Recognition of an acyltransferase by an antibody Fv

A single arginine stands out in the site considered here, on an acyltransferase from Aliarcobacter butzleri. It lies on a strand near the end of the chain, in a surface otherwise rich in glutamates and asparagines. All structures and outcomes are computed, each effect coming from a comparison of predicted interfaces rather than from measurement.

The target sequence: MLNKLNRKNGVNIKPGFYCVVGANISCGNNVNLNDTKIIDYGKVIIGDNVKFSGDNLILTSNHDIKDFNIVNIENVEIESNVWITYRCIILPGVKIGENSIIGAGSVVTKNIPANVIAAGNPCRVIKEIEK

The starting Fv: VH: EVQLQESGPSLVKPSQTLSLTCSVTGDSVSKQRWSWIRKFPGNKLEYMGYIKSNGETFYHPSLKSRISITRDTSKNQHYLQLSSVTTEDTATYYCANTNLNYWGEGTLVTVSA VL: DIVLTQSPATLSVTPGDSVSLSCRASQSVGDLLHWYQQKSHESPRLLIKYADRRASGIPSRFSGSGSGTDFTLSINSVETEDFGMYFCQQFNSLPYTFGGGTKLEIK

Folding the sequences together gives this model.
Amino acid sequence: MLNKLNRKNGVNIKPGFYCVVGANISCGNNVNLNDTKIIDYGKVIIGDNVKFSGDNLILTSNHDIKDFNIVNIENVEIESNVWITYRCIILPGVKIGENSIIGAGSVVTKNIPANVIAAGNPCRVIKEIEK
Amino acid sequence: EVQLQESGPSLVKPSQTLSLTCSVTGDSVSKQRWSWIRKFPGNKLEYMGYIKSNGETFYHPSLKSRISITRDTSKNQHYLQLSSVTTEDTATYYCANTNLNYWGEGTLVTVSA
Amino acid sequence: DIVLTQSPATLSVTPGDSVSLSCRASQSVGDLLHWYQQKSHESPRLLIKYADRRASGIPSRFSGSGSGTDFTLSINSVETEDFGMYFCQQFNSLPYTFGGGTKLEIK
Repeated sequence: MLNKLNRKNGVNIKPGFYCVVGANISCGNNVNLNDTKIIDYGKVIIGDNVKFSGDNLILTSNHDIKDFNIVNIENVEIESNVWITYRCIILPGVKIGENSIIGAGSVVTKNIPANVIAAGNPCRVIKEIEK
Repeated sequence: EVQLQESGPSLVKPSQTLSLTCSVTGDSVSKQRWSWIRKFPGNKLEYMGYIKSNGETFYHPSLKSRISITRDTSKNQHYLQLSSVTTEDTATYYCANTNLNYWGEGTLVTVSA
Repeated sequence: DIVLTQSPATLSVTPGDSVSLSCRASQSVGDLLHWYQQKSHESPRLLIKYADRRASGIPSRFSGSGSGTDFTLSINSVETEDFGMYFCQQFNSLPYTFGGGTKLEIK
């Protein structure tokens, strides 16, 4: 499973991890993928020190509503030091900015800026992180 | 309270390098993303780029070959360098924090022979 | 680049009037749009965060609305101190971009 990924060092998975292609996933160093399910018909680009706490789903494709034979592909990007907590769904085309935290049960429909805590469905910024 | 202050020469000759300093008080320069923005005559604002807390940078594509943003944590300062300037680089230059809720006072830089 | 088009370019009003300023994005920016005020010889001041949230210390006569591509800044009962430039700014996609501004001036 891990050998299918374009990854650096320290990438870990747990039982239940799933990917469709694998080759479309790139990871930096020290990434805990946990049991995340990744539907990587499009690219999924993950930076360094990213953590998934469990039961998360990443999508990169949808069928067109008017023509089911058309598949719309949009990449997902998760920048460094992001923490995706539990049972989050990340939709196609989303970019999650560095150092941000995605609260449990979130549906991330749009980009999340860096250095924030965001949560909900749809996921919105709750507060800015001061370091 | 975070305060930002730009400093540097107000007049730069064409083809030279524009160099500005942003001095930060009330926060550590290593804790945030720090941005440079400029305002041209005619009230056009341009986001020039930033430096992240880990030292990585983003530069506006139109400036990428000419811009450098750096920092000195011991002096709590970050810096803008813009090389090969022309009169089109005449603007008021601002530094700002990540969320753009703290801005410096701005410094007018005129590029003229 | 995401183009932000602000309208009108100039808005002439009498103090006490209520006004709306428009910002339209060339593609969706979600709610990742800020509004700034800039008075003569001053730095930009953050007014509205995330399309609809007043920044700290901003009077309640300022409000924002919209998401996606269409955004509005509303000023209820303009005061003399409100005259100046207003800019929208997106931070959804790099490079971040600003609108061309709306000048609010006394009639």

Numbering is sequential along each chain. Binder residues carry the label VH or VL, and unlabelled residues belong to the target. At the start, VH R33 and VH K52 form salt bridges with E98, while VL D31 and VL D52 pair with the arginine, R124. VL L32 and VL F91 rest against P113, and VL Y50 lies on V125 and hydrogen-bonds to E128. Each mutant is made from the incumbent, the best design so far, and compared with it.

The first mutant combines VL D31N with VL L94Y and is predicted to bind far less strongly than the starting design. VL D31, in CDR-L1, pairs with R124, whereas VL L94, in CDR-L3, only grazes K95. Asparagine keeps the shape of aspartate without its charge, and tyrosine adds bulk at the rim. Either could be responsible, and no reliable complex emerges to tell them apart.

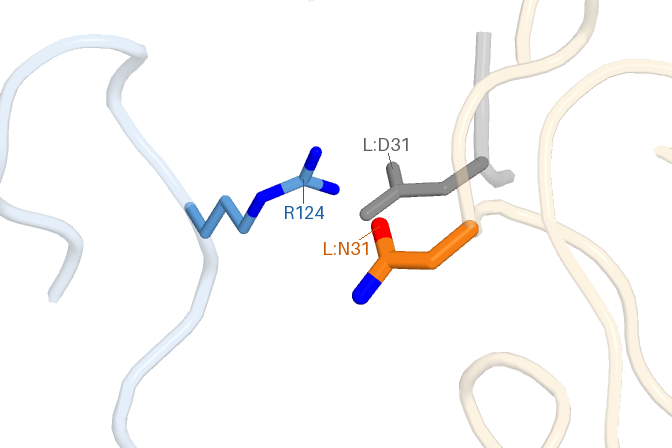
VL D31N beside target R124, with the old side chain gray, the new one orange and target residues blue. The close-ups each come from a single predicted structure, whose polar contacts are dashed; the text goes by what most predictions agree on, which may be fewer bonds.

For VH S53N with VL Y50F, predicted affinity is lower than the incumbent's. VH S53, in CDR-H2, makes only slight contact with N99. Phenylalanine keeps the ring that VL Y50, in CDR-L2, lays on V125, but lacks the hydroxyl for bonding to E128. That loss is a plausible cause, although the mutant's placement is too uncertain to confirm it.

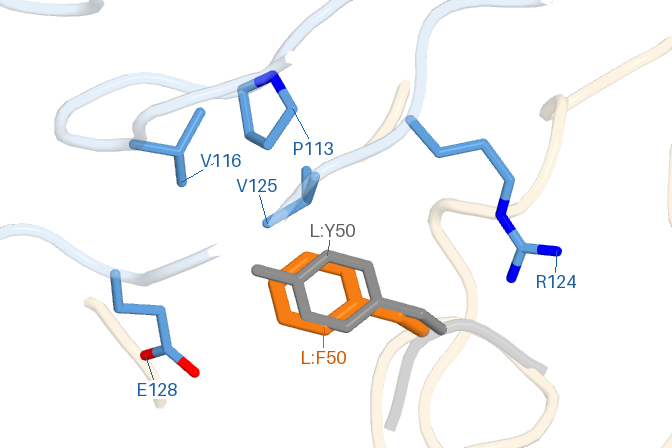
VL Y50F with target P113, V116, R124, V125 and E128.

When VH K31P, VL Y50F, VL D52N and VL R53Y go in together, predicted affinity falls steeply. The mutant finds no settled position. Three of the mutations alter CDR-L2, removing the tyrosine hydroxyl, the charge VL D52 offers R124, and the arginine that bonds to the V125 backbone. The proline replaces a lysine that merely brushes K131, though it may constrain CDR-H1. Blame cannot be apportioned.

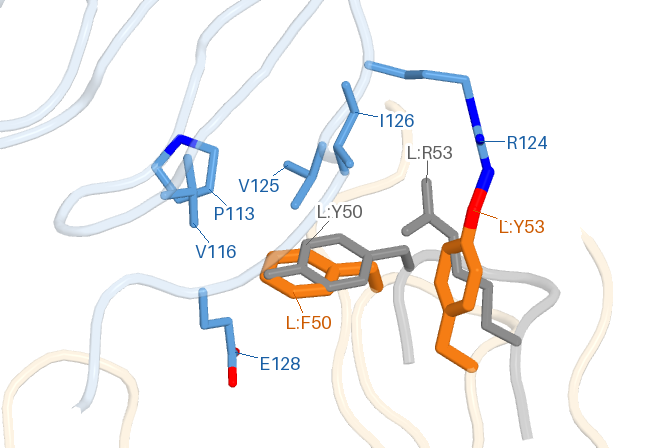
VL Y50F and VL R53Y near target R124, V125, I126 and E128.

Modelled together, VH D27Q and VL R53Q strengthen binding to the target. VL R53 holds a positive charge close to R124, and glutamine keeps its hydrogen bond to the V125 backbone while presumably relieving the repulsion. In CDR-H1, where VH D27 has no lasting contact, glutamine lies against E130 and bonds to its backbone. Further hydrogen bonds involving backbone atoms join VH K31 to N115, VH N99 to A114 and VL Y50 to R124. Either mutation may contribute, and both pass into the new incumbent.

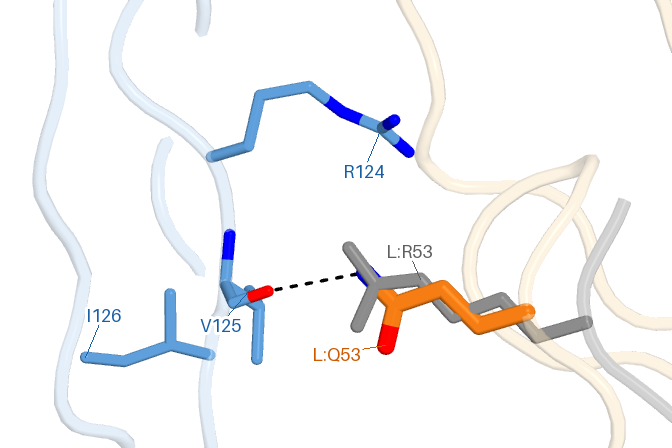
VL R53Q with target R124, V125 and I126.

The mutant carrying VH R33S and VH Y102H is predicted to bind much less strongly. In the incumbent, VH R33 of CDR-H1 bridges both E79 and E98, and VH Y102 of CDR-H3 lies on E130 and hydrogen-bonds to it. Neither replacement keeps a steady contact, probably because both are shorter. The recently gained bonds to E130, N115 and A114 also disappear, suggesting that the VH side loosens as a whole.

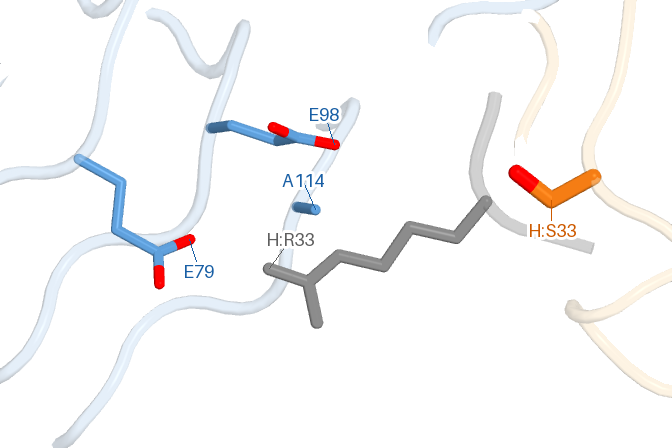
VH R33S with target E79, E98 and A114.

With VL G30A and VL Y50F, computed affinity is far below the incumbent's. VL G30 makes only glancing contact with K110, but even a methyl group may restrict a loop where glycine allows flexibility. The hydroxyl directed at E128 is again missing. No dependable structure results, so suspicion of VL Y50F grows without proof.

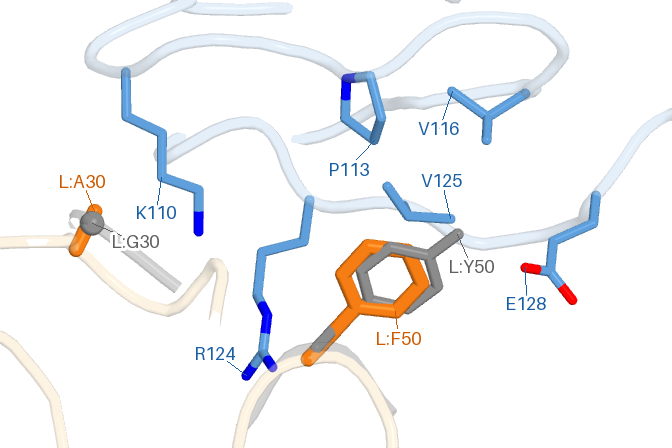
VL Y50F and VL G30A near target K110, P113, R124, V125 and E128.

On introducing VH R33N, VH K52G, VL D31E and VL N92P, predicted affinity drops sharply. The VH mutations strip away both positive charges facing E98. In VL, the acid paired with R124 is lengthened, and proline replaces the CDR-L3 asparagine that hydrogen-bonds to N111. With so many polar contacts disturbed, it is understandable that no convincing complex forms.

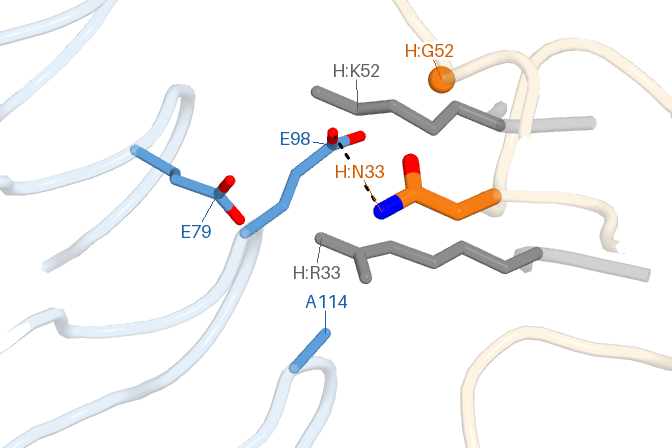
VH R33N and VH K52G with target E79, E98 and A114.

VH N101H and VL D31E, in combination, greatly weaken predicted binding. Locally the exchange looks reasonable, since histidine packs against and hydrogen-bonds to E128, which VH N101 scarcely reaches. The longer VL E31, however, moves its salt bridge to K110 and merely lies against R124, and the bonds from VH to N115 and A114 are lost. The larger side chains may shift the Fv enough to outweigh their new contacts.

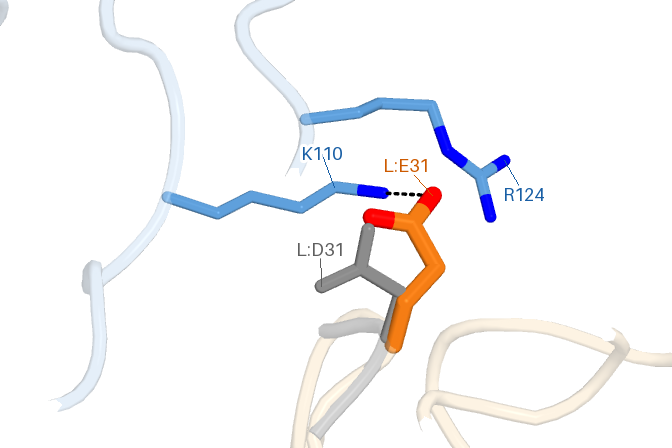
VL D31E with target K110 and R124.

The mutant with VH W34R and VH T98A is predicted to bind more strongly than the incumbent. VH position 34, in CDR-H1, has no steady target contact before or after. In CDR-H3, alanine gives up threonine's packing on A114 and just touches N115, while VH S53 gains a hydrogen bond to target N99. These contacts do not really explain the gain, which may reflect resettling of the loops. Both mutations are carried forward.

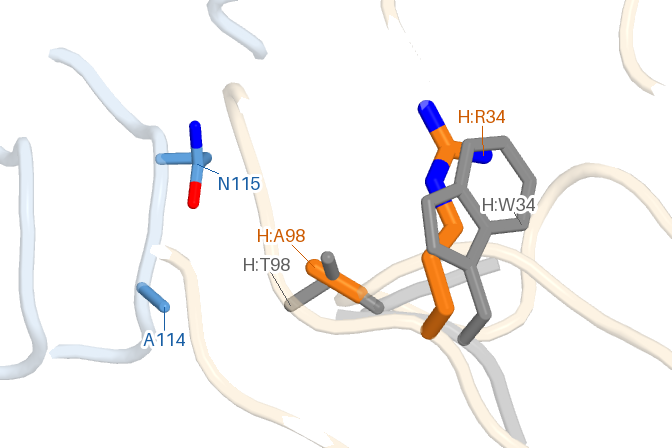
VH T98A and VH W34R with target A114 and N115.

For VH Q32S, VH R33H and VH S53N, expected affinity is much lower. Histidine, shorter than arginine and mostly neutral, forms neither salt bridge to E79 or E98. Asparagine loses the hydrogen bonds VH S53 now makes to E98 and N99, and serine gives up the light contacts of VH Q32. VH K52 also loses a salt bridge to E79, and CDR-H1 its bonds to E130 and N115. The acidic patch appears to be left largely unanswered.

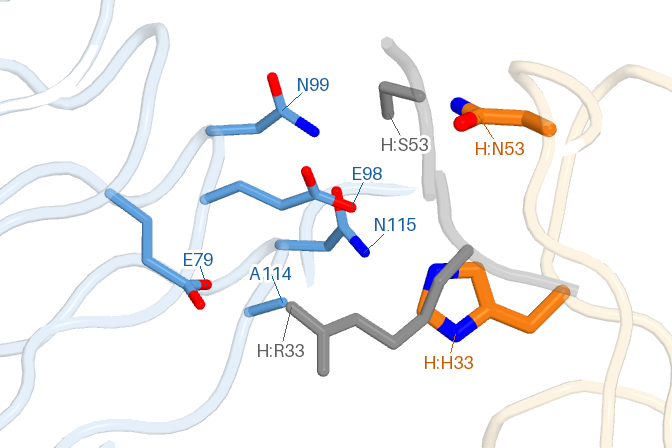
VH R33H and VH S53N with target E79, E98, N99, A114 and N115.

When VH R33F and VL Y50H are put in, predicted affinity falls a long way, and the Fv cannot be placed with confidence. Phenylalanine offers no charge to E79 and E98. Histidine can hydrogen-bond, but probably lacks the reach with which tyrosine spans V125 and E128.

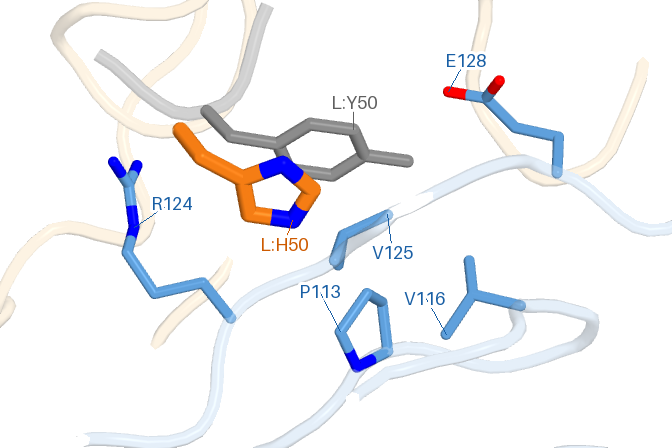
VL Y50H, laid onto the incumbent's pose, with target P113, V116, R124, V125 and E128.

In the model, VH Q32P, VH Y102T and VL Y50F severely weaken binding. Proline may distort CDR-H1 next to VH R33, and threonine is probably too short to reach E130. The mutant has no trustworthy bound position, like every other that replaces VL Y50, although that residue is never changed alone.

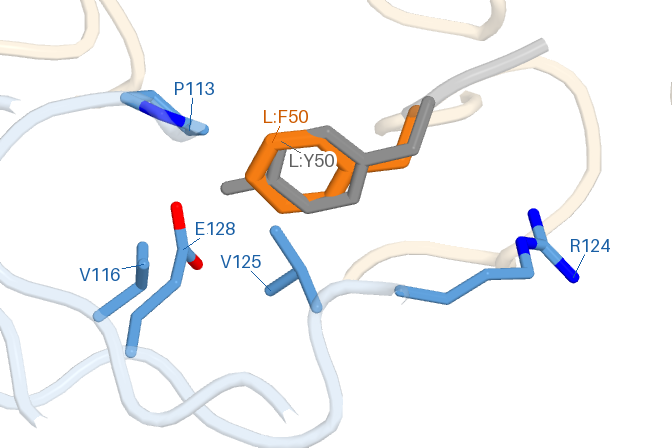
VL Y50F among target P113, V116, R124, V125 and E128.

A mutant bearing VH K31S, VH N54D, VH Y102R and VL F91L is predicted to bind more strongly. VH R102 turns the hydrogen bond with E130 into a salt bridge, an attractive but unisolated explanation. VH S31 keeps the backbone bond to N115, though not that to N99, and VH D54 has no steady contact. VL L91 largely withdraws from P113, which VL Y50 now covers. E128 trades a salt bridge with VL K49 for hydrogen bonds from VH N99 and VH N101, and VH S53 loses its backbone bond to E98. This mutant becomes the incumbent.

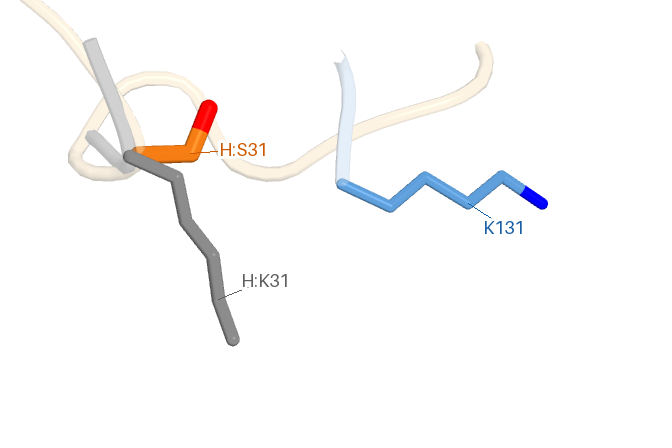
VH K31S beside target K131.

With VH S53T, VH N101M and VL L94D, predicted affinity is higher than the incumbent's. Where serine now only brushes E98, threonine packs on it and hydrogen-bonds through both side chain and backbone, perhaps steadied by its methyl group. Methionine replaces a hydrogen bond to E128 with packing, and VH N99 also lets go of that glutamate. VH Q32 gains a bond to the I129 backbone, and VH R33 now packs against E98. VL position 94 stays clear of the target. All three mutations are retained.

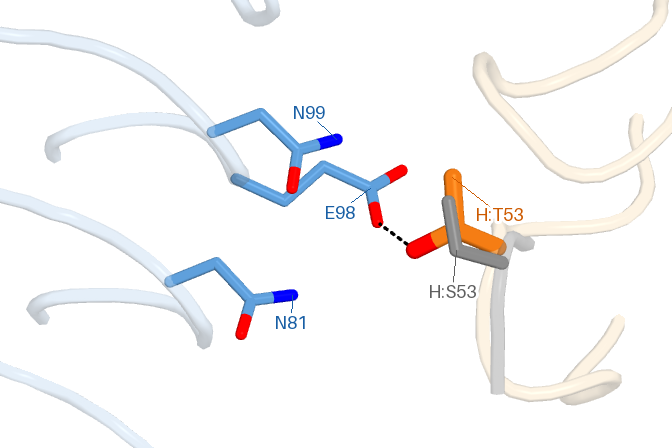
VH S53T with target N81, E98 and N99.

This incumbent is the best design overall, with a confidently modelled interface and far stronger predicted binding than the start.

Its sequence: VH: EVQLQESGPSLVKPSQTLSLTCSVTGQSVSSQRRSWIRKFPGNKLEYMGYIKTDGETFYHPSLKSRISITRDTSKNQHYLQLSSVTTEDTATYYCANANLMRWGEGTLVTVSA VL: DIVLTQSPATLSVTPGDSVSLSCRASQSVGDLLHWYQQKSHESPRLLIKYADQRASGIPSRFSGSGSGTDFTLSINSVETEDFGMYFCQQLNSDPYTFGGGTKLEIK

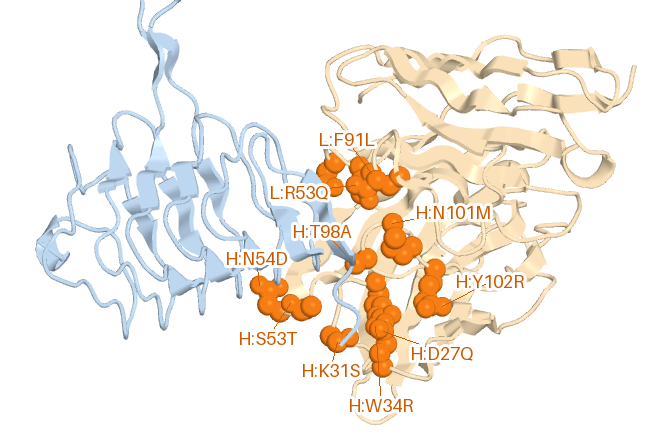
The final complex, with the target pale blue, the binder pale orange and side chains that differ from the start as orange spheres.

The predictions favor a binder that answers each charged patch in turn, though every mutant carries several mutations and single assignments remain inferences. On the VH side, the glutamates call for long basic side chains: VH R33 and VH K52 at E79 and E98, and VH R102 at E130. A small hydroxyl-bearing residue, threonine in the best design, suits VH 53, and methionine at VH 101 can lie along E128. Around R124, the favored arrangement is aspartate at VL 31 and VL 52 with neutral glutamine at VL 53. VL Y50 supplies a ring for P113 and V125 and a hydroxyl for E128, while VL L32 and VL N92 hold the loop containing N111.

The same predictions argue against replacing VH R33 or VL Y50, lengthening or neutralizing VL D31, and placing asparagine at VH 53 or a positive charge beside R124. They also discourage changes that cost the backbone hydrogen bonds at A114 and N115, even when new contacts form elsewhere.